# Mutating a minibinder against a cyanobacterial NTF2 family protein

This site poses a problem of mixed chemistry: a binder must cover aromatic and aliphatic side chains while accommodating the acidic and basic groups around them. The target is a nuclear transport factor 2 family protein from Cyanophyceae, and the binder is a helical protein of 88 residues.

Target sequence: MLPETIRALVDAYFTQLQAMNPQAWAENFTEDALIYDPVGNPPSKPRENAEEFFSLLTLAFKELQLSQDHVFINSNQAAVKWTMRAEGKSGKRGIAEGISVFVIRDDKIQQVSSYWDDKAMMAQIRG

Starting binder: SLFKAALLVEAFESFPNLPADVRREVDRIQDDIESSGFSYEEEIRKYKRILRIIADLPEEDFGAESPEERRAVRQLKRVSRTLLRRLD

Backbone model:
């Protein structure tokens, strides 16, 4: 699999998440894809659950910015260190860092495993 | 942690005209979640308390006036019930 294909899928994941576009975001996943976000939570199925997840995001956040600080690609996987900057509906701002590991198959994302302190982010933006 | 539950609670609190006693109770539970080193199981139990509050609050008490807001309320209540089942 070409590294450029993997990079494009990773870029689309973060770009469409930031844009709050559930259909475009979901299209990048295989039908059987699983998201562990963060690892330790029950997995979600992005092809089935994107509309629900994004509806919660748009109700909770006024603004969400995601930057890819470092991207490492080996085989059919990418490991990405990212930064999230958010403004909640309360007007409060928060920042979090995390790592996401992507498994790519058939030119689509089959798995995302994310490692971050989501509780700390939500505490920062809470009104 | 329970990221989806936390998003749902934040979405719930985005409704400006929630009953004051409901908002205070949810805020108290959130304070407990944030201020402690609770086990994951204890954190789940506290989120479930909030999810029940959301699920049981009558739709009219959310203060939703537009069709879009009413759809959002129905979705919040539906997701709350789904998460409660998944966390059992």
């Amino acid at each position: 699999m070409l590294p450029e294909t993997i990079r494009a899928l990773v870029d689309a994941y973060f770009t469409q998440l930031q844009a709050m576009n559930p259909q475009a975001w979901a299209e990048n996943f295989t039908e059987d894809a699983l998201i562990y976000d963060p690892v330790g939570n029950p997995p979600s199925k992005p092809r089935e659950n994107a509309e629900e997840f994004f509806s919660l995001l748009t109700l909770a956040f006024k603004e969400l910015q995601l930057s890819q600080d470092h991207v490492f690609i080996n085989s059919n996987q990418a490991a990405v260190k990212w930064t999230m900057r958010a403004e909640g509906k309360s007007g409060k701002r928060g920042i979090a860092e995390g790592i996401s590991v992507f498994v790519i198959r058939d030119d689509k994302i089959q798995q995302v495993s994310s490692y971050w302190d989501d509780k700390a982010m939500m505490a920062q933006i809470r009104g | 942690s329970l990221f989806k539950a936390a998003l749902l609670v934040e979405a719930f609190e985005s409704f400006p005209n929630l009953p004051a006693d409901v908002r205070r109770e949810v805020d108290r539970i959130q304070d407990d979640i944030e201020s402690s080193g609770f086990s994951y199981e204890e954190e789940i139990r506290k989120y479930k308390r909030i999810l029940r509050i959301i699920a049981d609050l009558p739709e009219e008490d959310f203060g939703a006036e537009s069709p879009e807001e009413r759809r959002a309320v129905r979705q919040l209540k539906r997701v709350s019930r789904t998460l409660l089942r998944r966390l059992d």

All structures and reported effects on binding come from computation, not experiment. Each trial mutates the baseline, the best design so far, initially the starting binder. Mutated residues belong to the binder, and the residues they contact belong to the target.

## Trial 1: L8F + E10P

In the binder's first helix, Leu8 rests on the target's Leu56, and Glu10 on Ala60 and Met122. If the binder takes on L8F + E10P, its engagement will likely be impaired. Phe8 keeps Leu56, while Pro10 shifts to Ile125 and Arg126. Proline lacks a backbone amide hydrogen and may distort the helix.

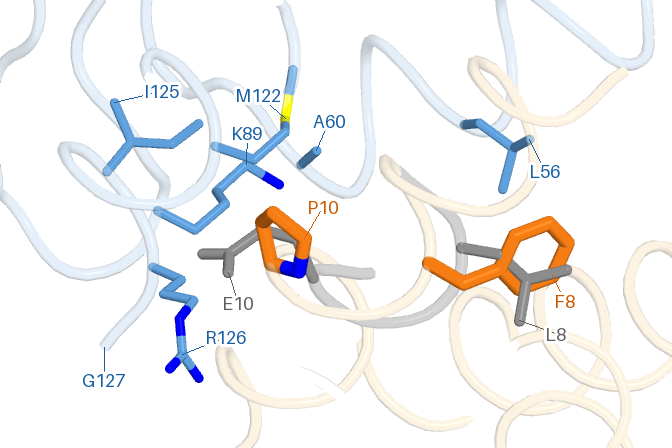
E10P and L8F near target Leu56, Ala60 and Met122, with old side chains gray, new ones orange and target residues blue. In every panel, a dashed line is a polar contact in that particular model; the text goes by what most predictions agree on, which may be fewer bonds.

## Trial 2: L2V + E10I + S36Q

Leu2 grazes Asn41 and Asp118, Glu10 meets Ala60 and Met122, and loop residue Ser36 brushes Lys119. Predicted binding goes down. Ile10 adds Ile125, but Val2 and Gln36 make no lasting contact, and the binder's Leu7 loses Phe53. These losses may outweigh the gain.

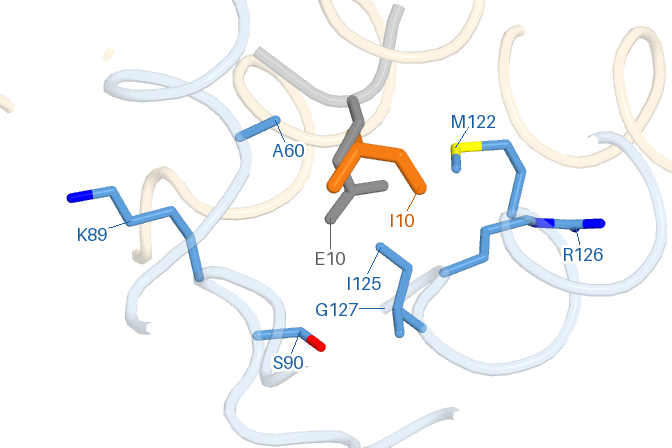
E10I with target Ala60, Met122 and Ile125.

## Trial 3: L7V + D31S + E34Q

Leu7 lies among Phe53, Leu56, Leu57, Ala60, Phe61 and Met122. In the second helix, Asp31 and Glu34 form salt bridges with Arg126. The mutant complex is likely looser than the baseline. The shorter Val7 misses Phe53 and Ala60, and neutral Ser31 and Gln34 abandon Arg126. Either loss could be responsible.

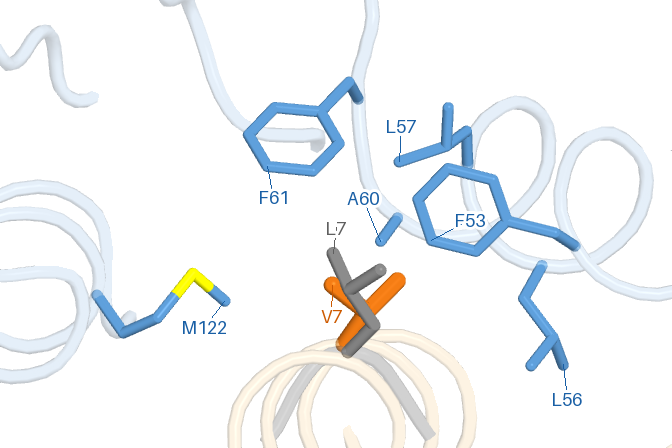
L7V with target Phe53, Leu56, Leu57 and Phe61.

## Trial 4: L7F + L8V + I33L

Leu7 occupies that hydrophobic patch, Leu8 touches Leu56, and Ile33 skims Lys119. With these mutations, engagement will likely be severely impaired. Phe7 and Val8 keep the same partners, Leu33 disengages, and the binder's Phe3 loses Met122. The ring may crowd the patch, though the contacts do little to explain so large a drop.

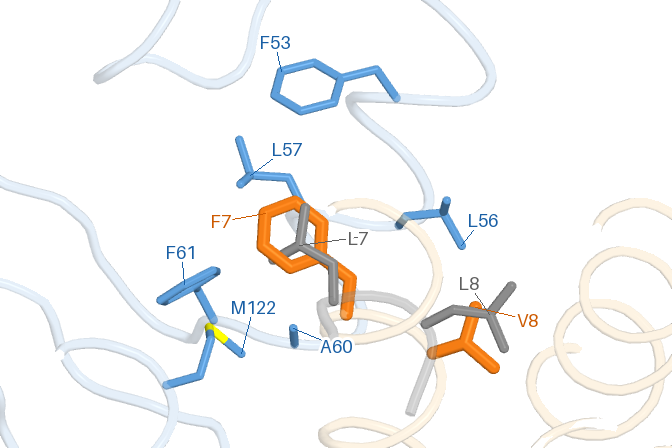
L7F and L8V with target Phe53, Leu56 and Met122.

## Trial 5: F3N + S36W + L76W

Phe3 sits against Phe53, Trp116, Asp118 and Met122, Ser36 brushes Lys119, and Leu76 in the fourth helix touches Leu59. Predicted binding falls sharply. No reliable arrangement of the complex emerges, so new contacts are unknown. Polar asparagine plausibly suits the aromatic pocket poorly, but either bulky tryptophan could also interfere.

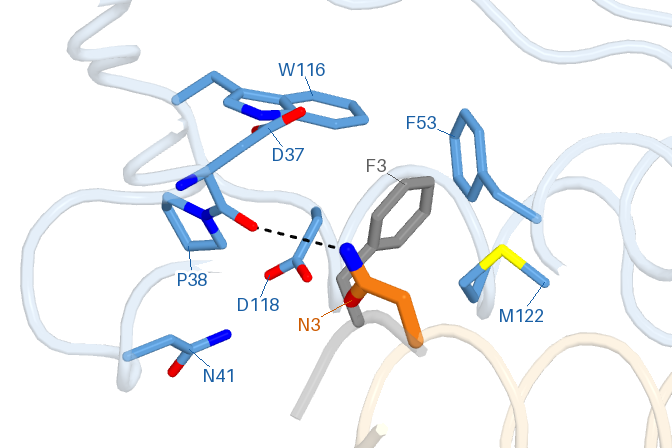
F3N with target Phe53, Trp116 and Asp118.

## Trial 6: A6R + L7I + T82S

Ala6 touches Met122, Leu7 fills the hydrophobic patch, and Thr82 has no stable partner. The complex is likely tighter than the baseline, and all three mutations are carried forward. Arg6 forms a salt bridge with Asp118 and lies along Lys119 and Met122. Ile7 retains Phe53, Leu56, Leu57 and Met122, while Ser82 stays unengaged. Arginine's reach and charge may both help, although its effect is not isolated.

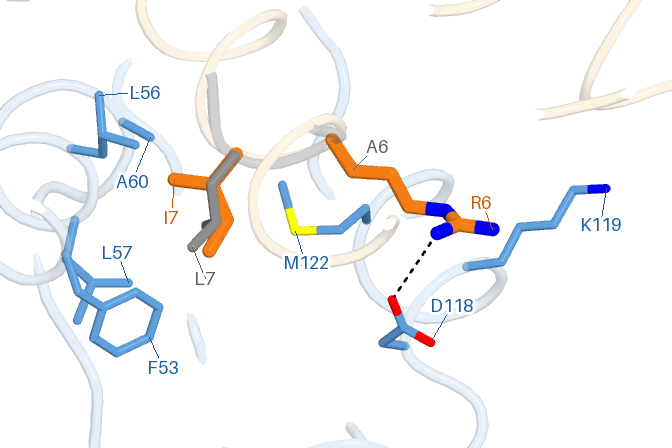
L7I and A6R with target Phe53, Leu56, Asp118 and Met122.

## Trial 7: L2Q + Q30I + S36Y

Leu2 makes a backbone hydrogen bond to Asn41, Gln30 leans on Arg126, and Ser36 brushes Lys119. If the binder adopts these mutations, engagement will likely be impaired. Gln2 and Ile30 keep their partners, and Tyr36 finds none. Elsewhere, the binder's Phe3 loses Met122 and Ile7 loses Phe53, suggesting a poorer seat for the first helix.

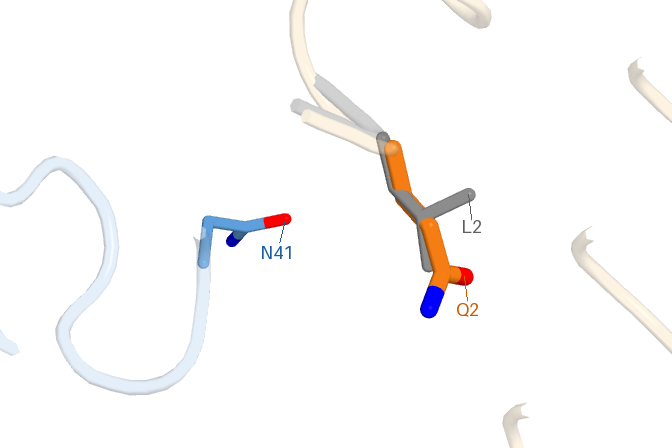
L2Q with target Asn41.

## Trial 8: F3Y + S36N + V79P

Phe3 occupies the pocket at Phe53 and Trp116, Ser36 skims Lys119, and Val79 touches Glu52. Binding is predicted to drop steeply. The model cannot place the binder with confidence. Burying tyrosine's hydroxyl may be costly, and proline may disrupt the fourth helix.

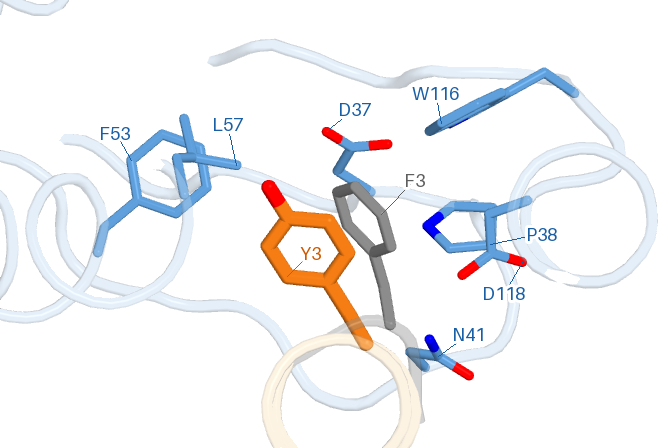
F3Y with target Asp37, Phe53 and Trp116.

## Trial 9: R6E + E10Q + Q30E

Arg6 pairs with Asp118, Glu10 meets Ala60 and Met122, and Gln30 leans on Arg126. This complex is likely much looser than the baseline. Gln10 gains a hydrogen bond to the Ile125 backbone and Glu30 a salt bridge with Arg126. However, Glu6 puts negative charge beside Asp118, and the binder's Phe3 loses Phe53. Repulsion probably contributes.

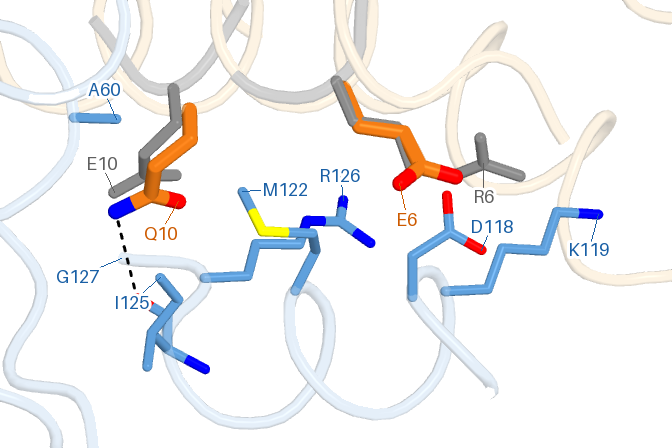
E10Q and R6E with target Asp118, Met122 and Ile125.

## Trial 10: E34D + R86K

Glu34 touches Ala123 and pairs with Arg126, while Arg86 grazes Glu52. Engagement will likely be impaired. The shorter Asp34 keeps the salt bridge but loses Ala123, and the binder's Asp27 releases Arg126. Lys86 only skims Asn49 and Glu52. A weaker hold around Arg126 may matter, but neither mutation is tested alone.

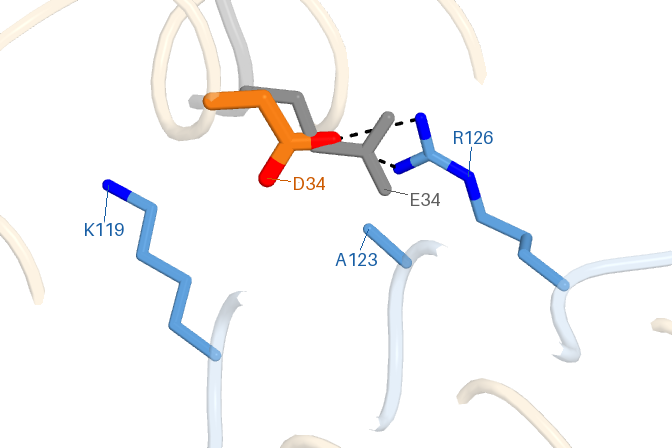
E34D with target Lys119, Ala123 and Arg126.

## Trial 11: L2H + D27E + Q30S

The Leu2 backbone bonds to Asn41, Asp27 forms a salt bridge and a backbone hydrogen bond with Arg126, and Gln30 rests on that arginine. Predicted binding goes down markedly. His2 and Glu27 keep the hydrogen bonds, but Glu27 lacks the salt bridge and Ser30 makes only faint contact. The binder's Lys4 also loses Glu52 and Ile7 loses Phe53, so the cost may be spread across the interface.

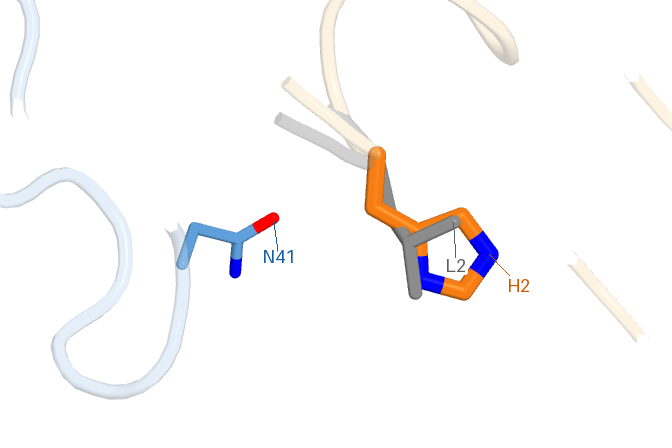
L2H with target Asn41.

## Trial 12: R6Y + E10Y + I33F

Arg6 pairs with Asp118, Glu10 meets Ala60 and Met122, and Ile33 makes a backbone hydrogen bond with Lys119. The complex is likely far looser than the baseline. Tyr10 gains hydrogen bonds to Lys89, Ser90 and Ile125, but Tyr6 cannot form the salt bridge and Phe33 disengages. The binder's Ile7 loses Phe53 and Leu57, suggesting that the rings displace the helix from the hydrophobic patch.

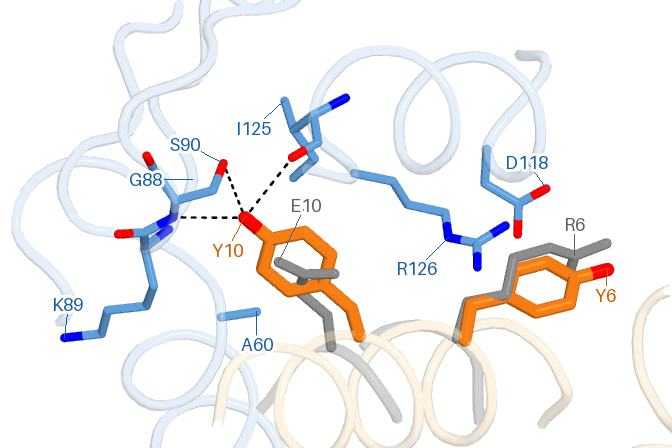
E10Y and R6Y with target Lys89, Ser90, Asp118 and Ile125.

## Trial 13: E10V + D21A + V79L

Glu10 lies against Ala60 and Met122, Asp21 has no stable partner, and Val79 touches Glu52. With these mutations, engagement will likely be enhanced, and all three enter the baseline. Val10 contacts Met122, Ile125 and Arg126, Leu79 extends to Leu56, and Ala21 remains unengaged. The binder's Glu13 gains a salt bridge with Arg126. Better nonpolar coverage may explain the gain, even though Ile7 loses Phe53.

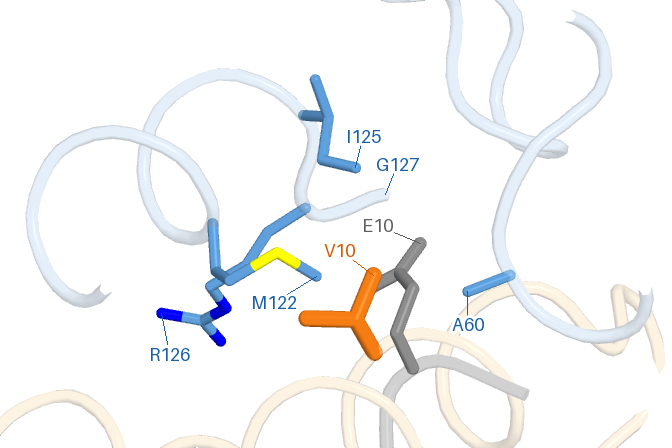
E10V with target Met122, Ile125 and Arg126.

## Trial 14: V10I + L76I

Val10 meets Met122, Ile125 and Arg126, while Leu76 grazes Leu59. Predicted binding stays put, and the baseline is retained. Ile10 adds Ala60 and Ile76 sits more fully on Leu59, without net benefit. Position 10 appears to accept either branched residue, which points to the accompanying mutations in trial 2.

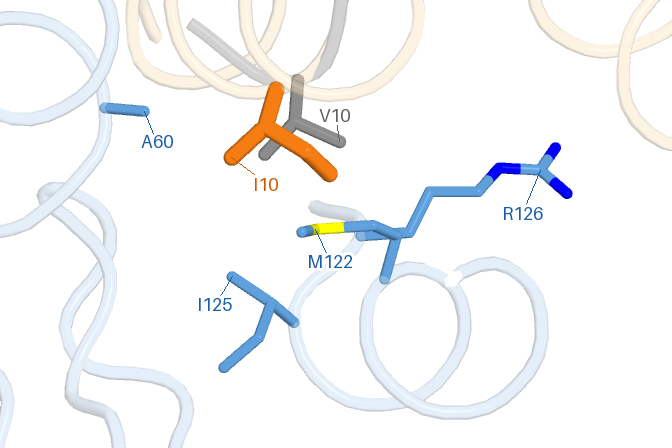
V10I with target Ala60, Met122, Ile125 and Arg126.

## Trial 15: Q30A + E34D

Gln30 leans on Arg126, and Glu34 forms a salt bridge with it. The complex is likely no different in strength from the baseline, which is kept. Ala30 makes only slight contact, while Asp34 preserves the bridge. Unlike in trial 10, there is no Ala123 contact to lose, which may explain why the shorter acid is tolerated.

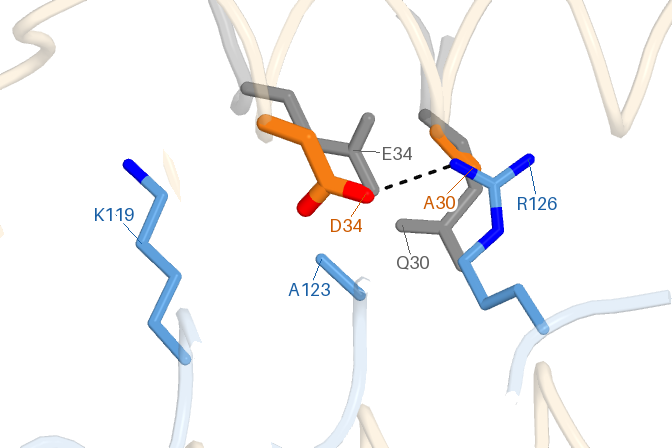
E34D and Q30A with target Lys119, Ala123 and Arg126.

## Trial 16: R6T + L8I + E34P

Arg6 contacts Asp118, Lys119 and Met122, Leu8 touches Leu56, and Glu34 pairs with Arg126. If the binder takes on these mutations, engagement will likely be greatly impaired. Ile8 keeps Leu56, but Thr6 reaches only Met122 and Pro34 merely brushes Lys119. The lost salt bridges may compound proline's strain on the second helix.

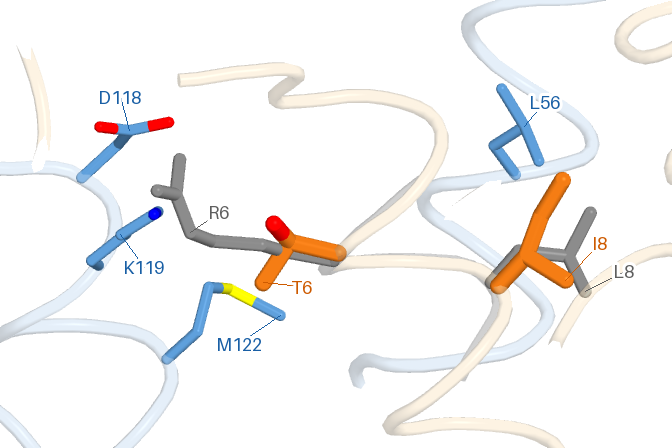
R6T and L8I with target Leu56, Asp118, Lys119 and Met122.

## Trial 17: R6Q + L76A

Arg6 pairs with Asp118 and lies along Lys119 and Met122, while Leu76 grazes Leu59. Predicted binding is about the same, so the baseline stands. Gln6 gives up the salt bridge but keeps Lys119 and Met122, and Ala76 still skims Leu59. A long, flexible side chain without negative charge may therefore suffice at position 6.

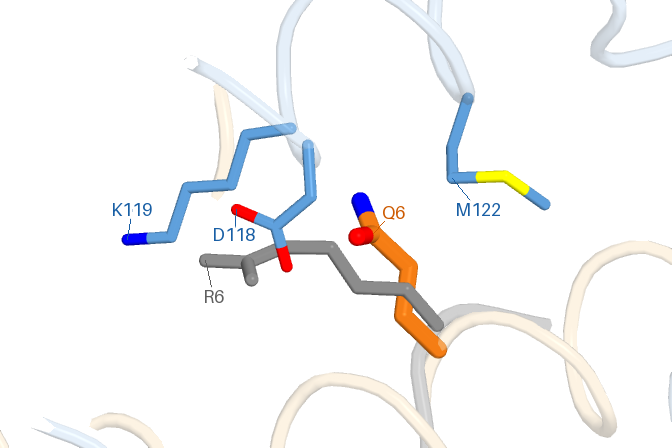
R6Q with target Asp118, Lys119 and Met122.

## Trial 18: F3L + Q30A

Phe3 contacts Asp37, Pro38, Phe53, Trp116 and Asp118, and Gln30 leans on Arg126. The complex is likely tighter than the baseline, and both mutations are kept. Leu3 gives up only Pro38, and Ala30 still touches Arg126. The binder's Ile7 regains Phe53, Val10 reaches Ala60, and Lys4 hydrogen-bonds to Asn49. The smaller leucine may let the helix settle better. Trial 15 hints that Q30A contributes less, without isolating it.

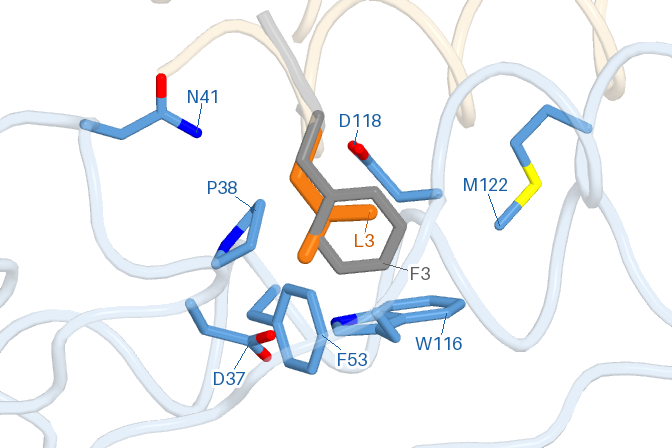
F3L with target Asp37, Phe53, Trp116 and Asp118.

## The final design

The best design carries F3L + A6R + L7I + E10V + D21A + Q30A + V79L + T82S. Its interface is modelled with confidence, and its predicted binding is far better than that of the starting binder.

Final binder: SLLKARILVVAFESFPNLPAAVRREVDRIADDIESSGFSYEEEIRKYKRILRIIADLPEEDFGAESPEERRAVRQLKRLSRSLLRRLD

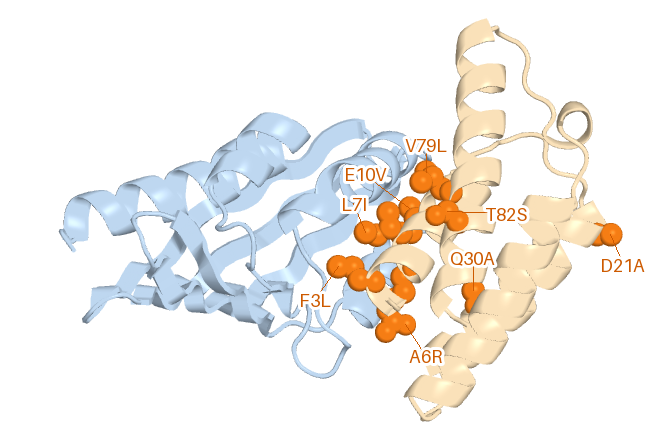
The final complex, with the target pale blue, the binder pale orange and side chains that differ from the start as orange spheres.

## What the target wants

The predictions favor medium-sized aliphatic side chains along the binder's first helix: Leu3 against the target's Phe53 and Trp116, Ile7 against Phe53, Leu56, Leu57 and Met122, and valine or isoleucine at position 10 near Met122. The binder's Leu8 and Leu79 also cover Leu56. Position 6 suits arginine or glutamine, lying along the target's Lys119 and Met122.

Around this core, the favored design offers complementary charges. Its Glu13, Asp27, Asp31 and Glu34 surround the target's Arg126, its Glu43 pairs with Lys119, and its Lys4 and Arg86 pair with Glu52. Binder positions 30 and 76 tolerate alanine.

The predictions disfavor designs with helical prolines, polar groups at position 3, an acid facing the target's Asp118, or aromatic rings at positions 6, 7 and 10. Because mutations come in groups, each preference is an inference, and additional contacts do not by themselves improve predicted binding.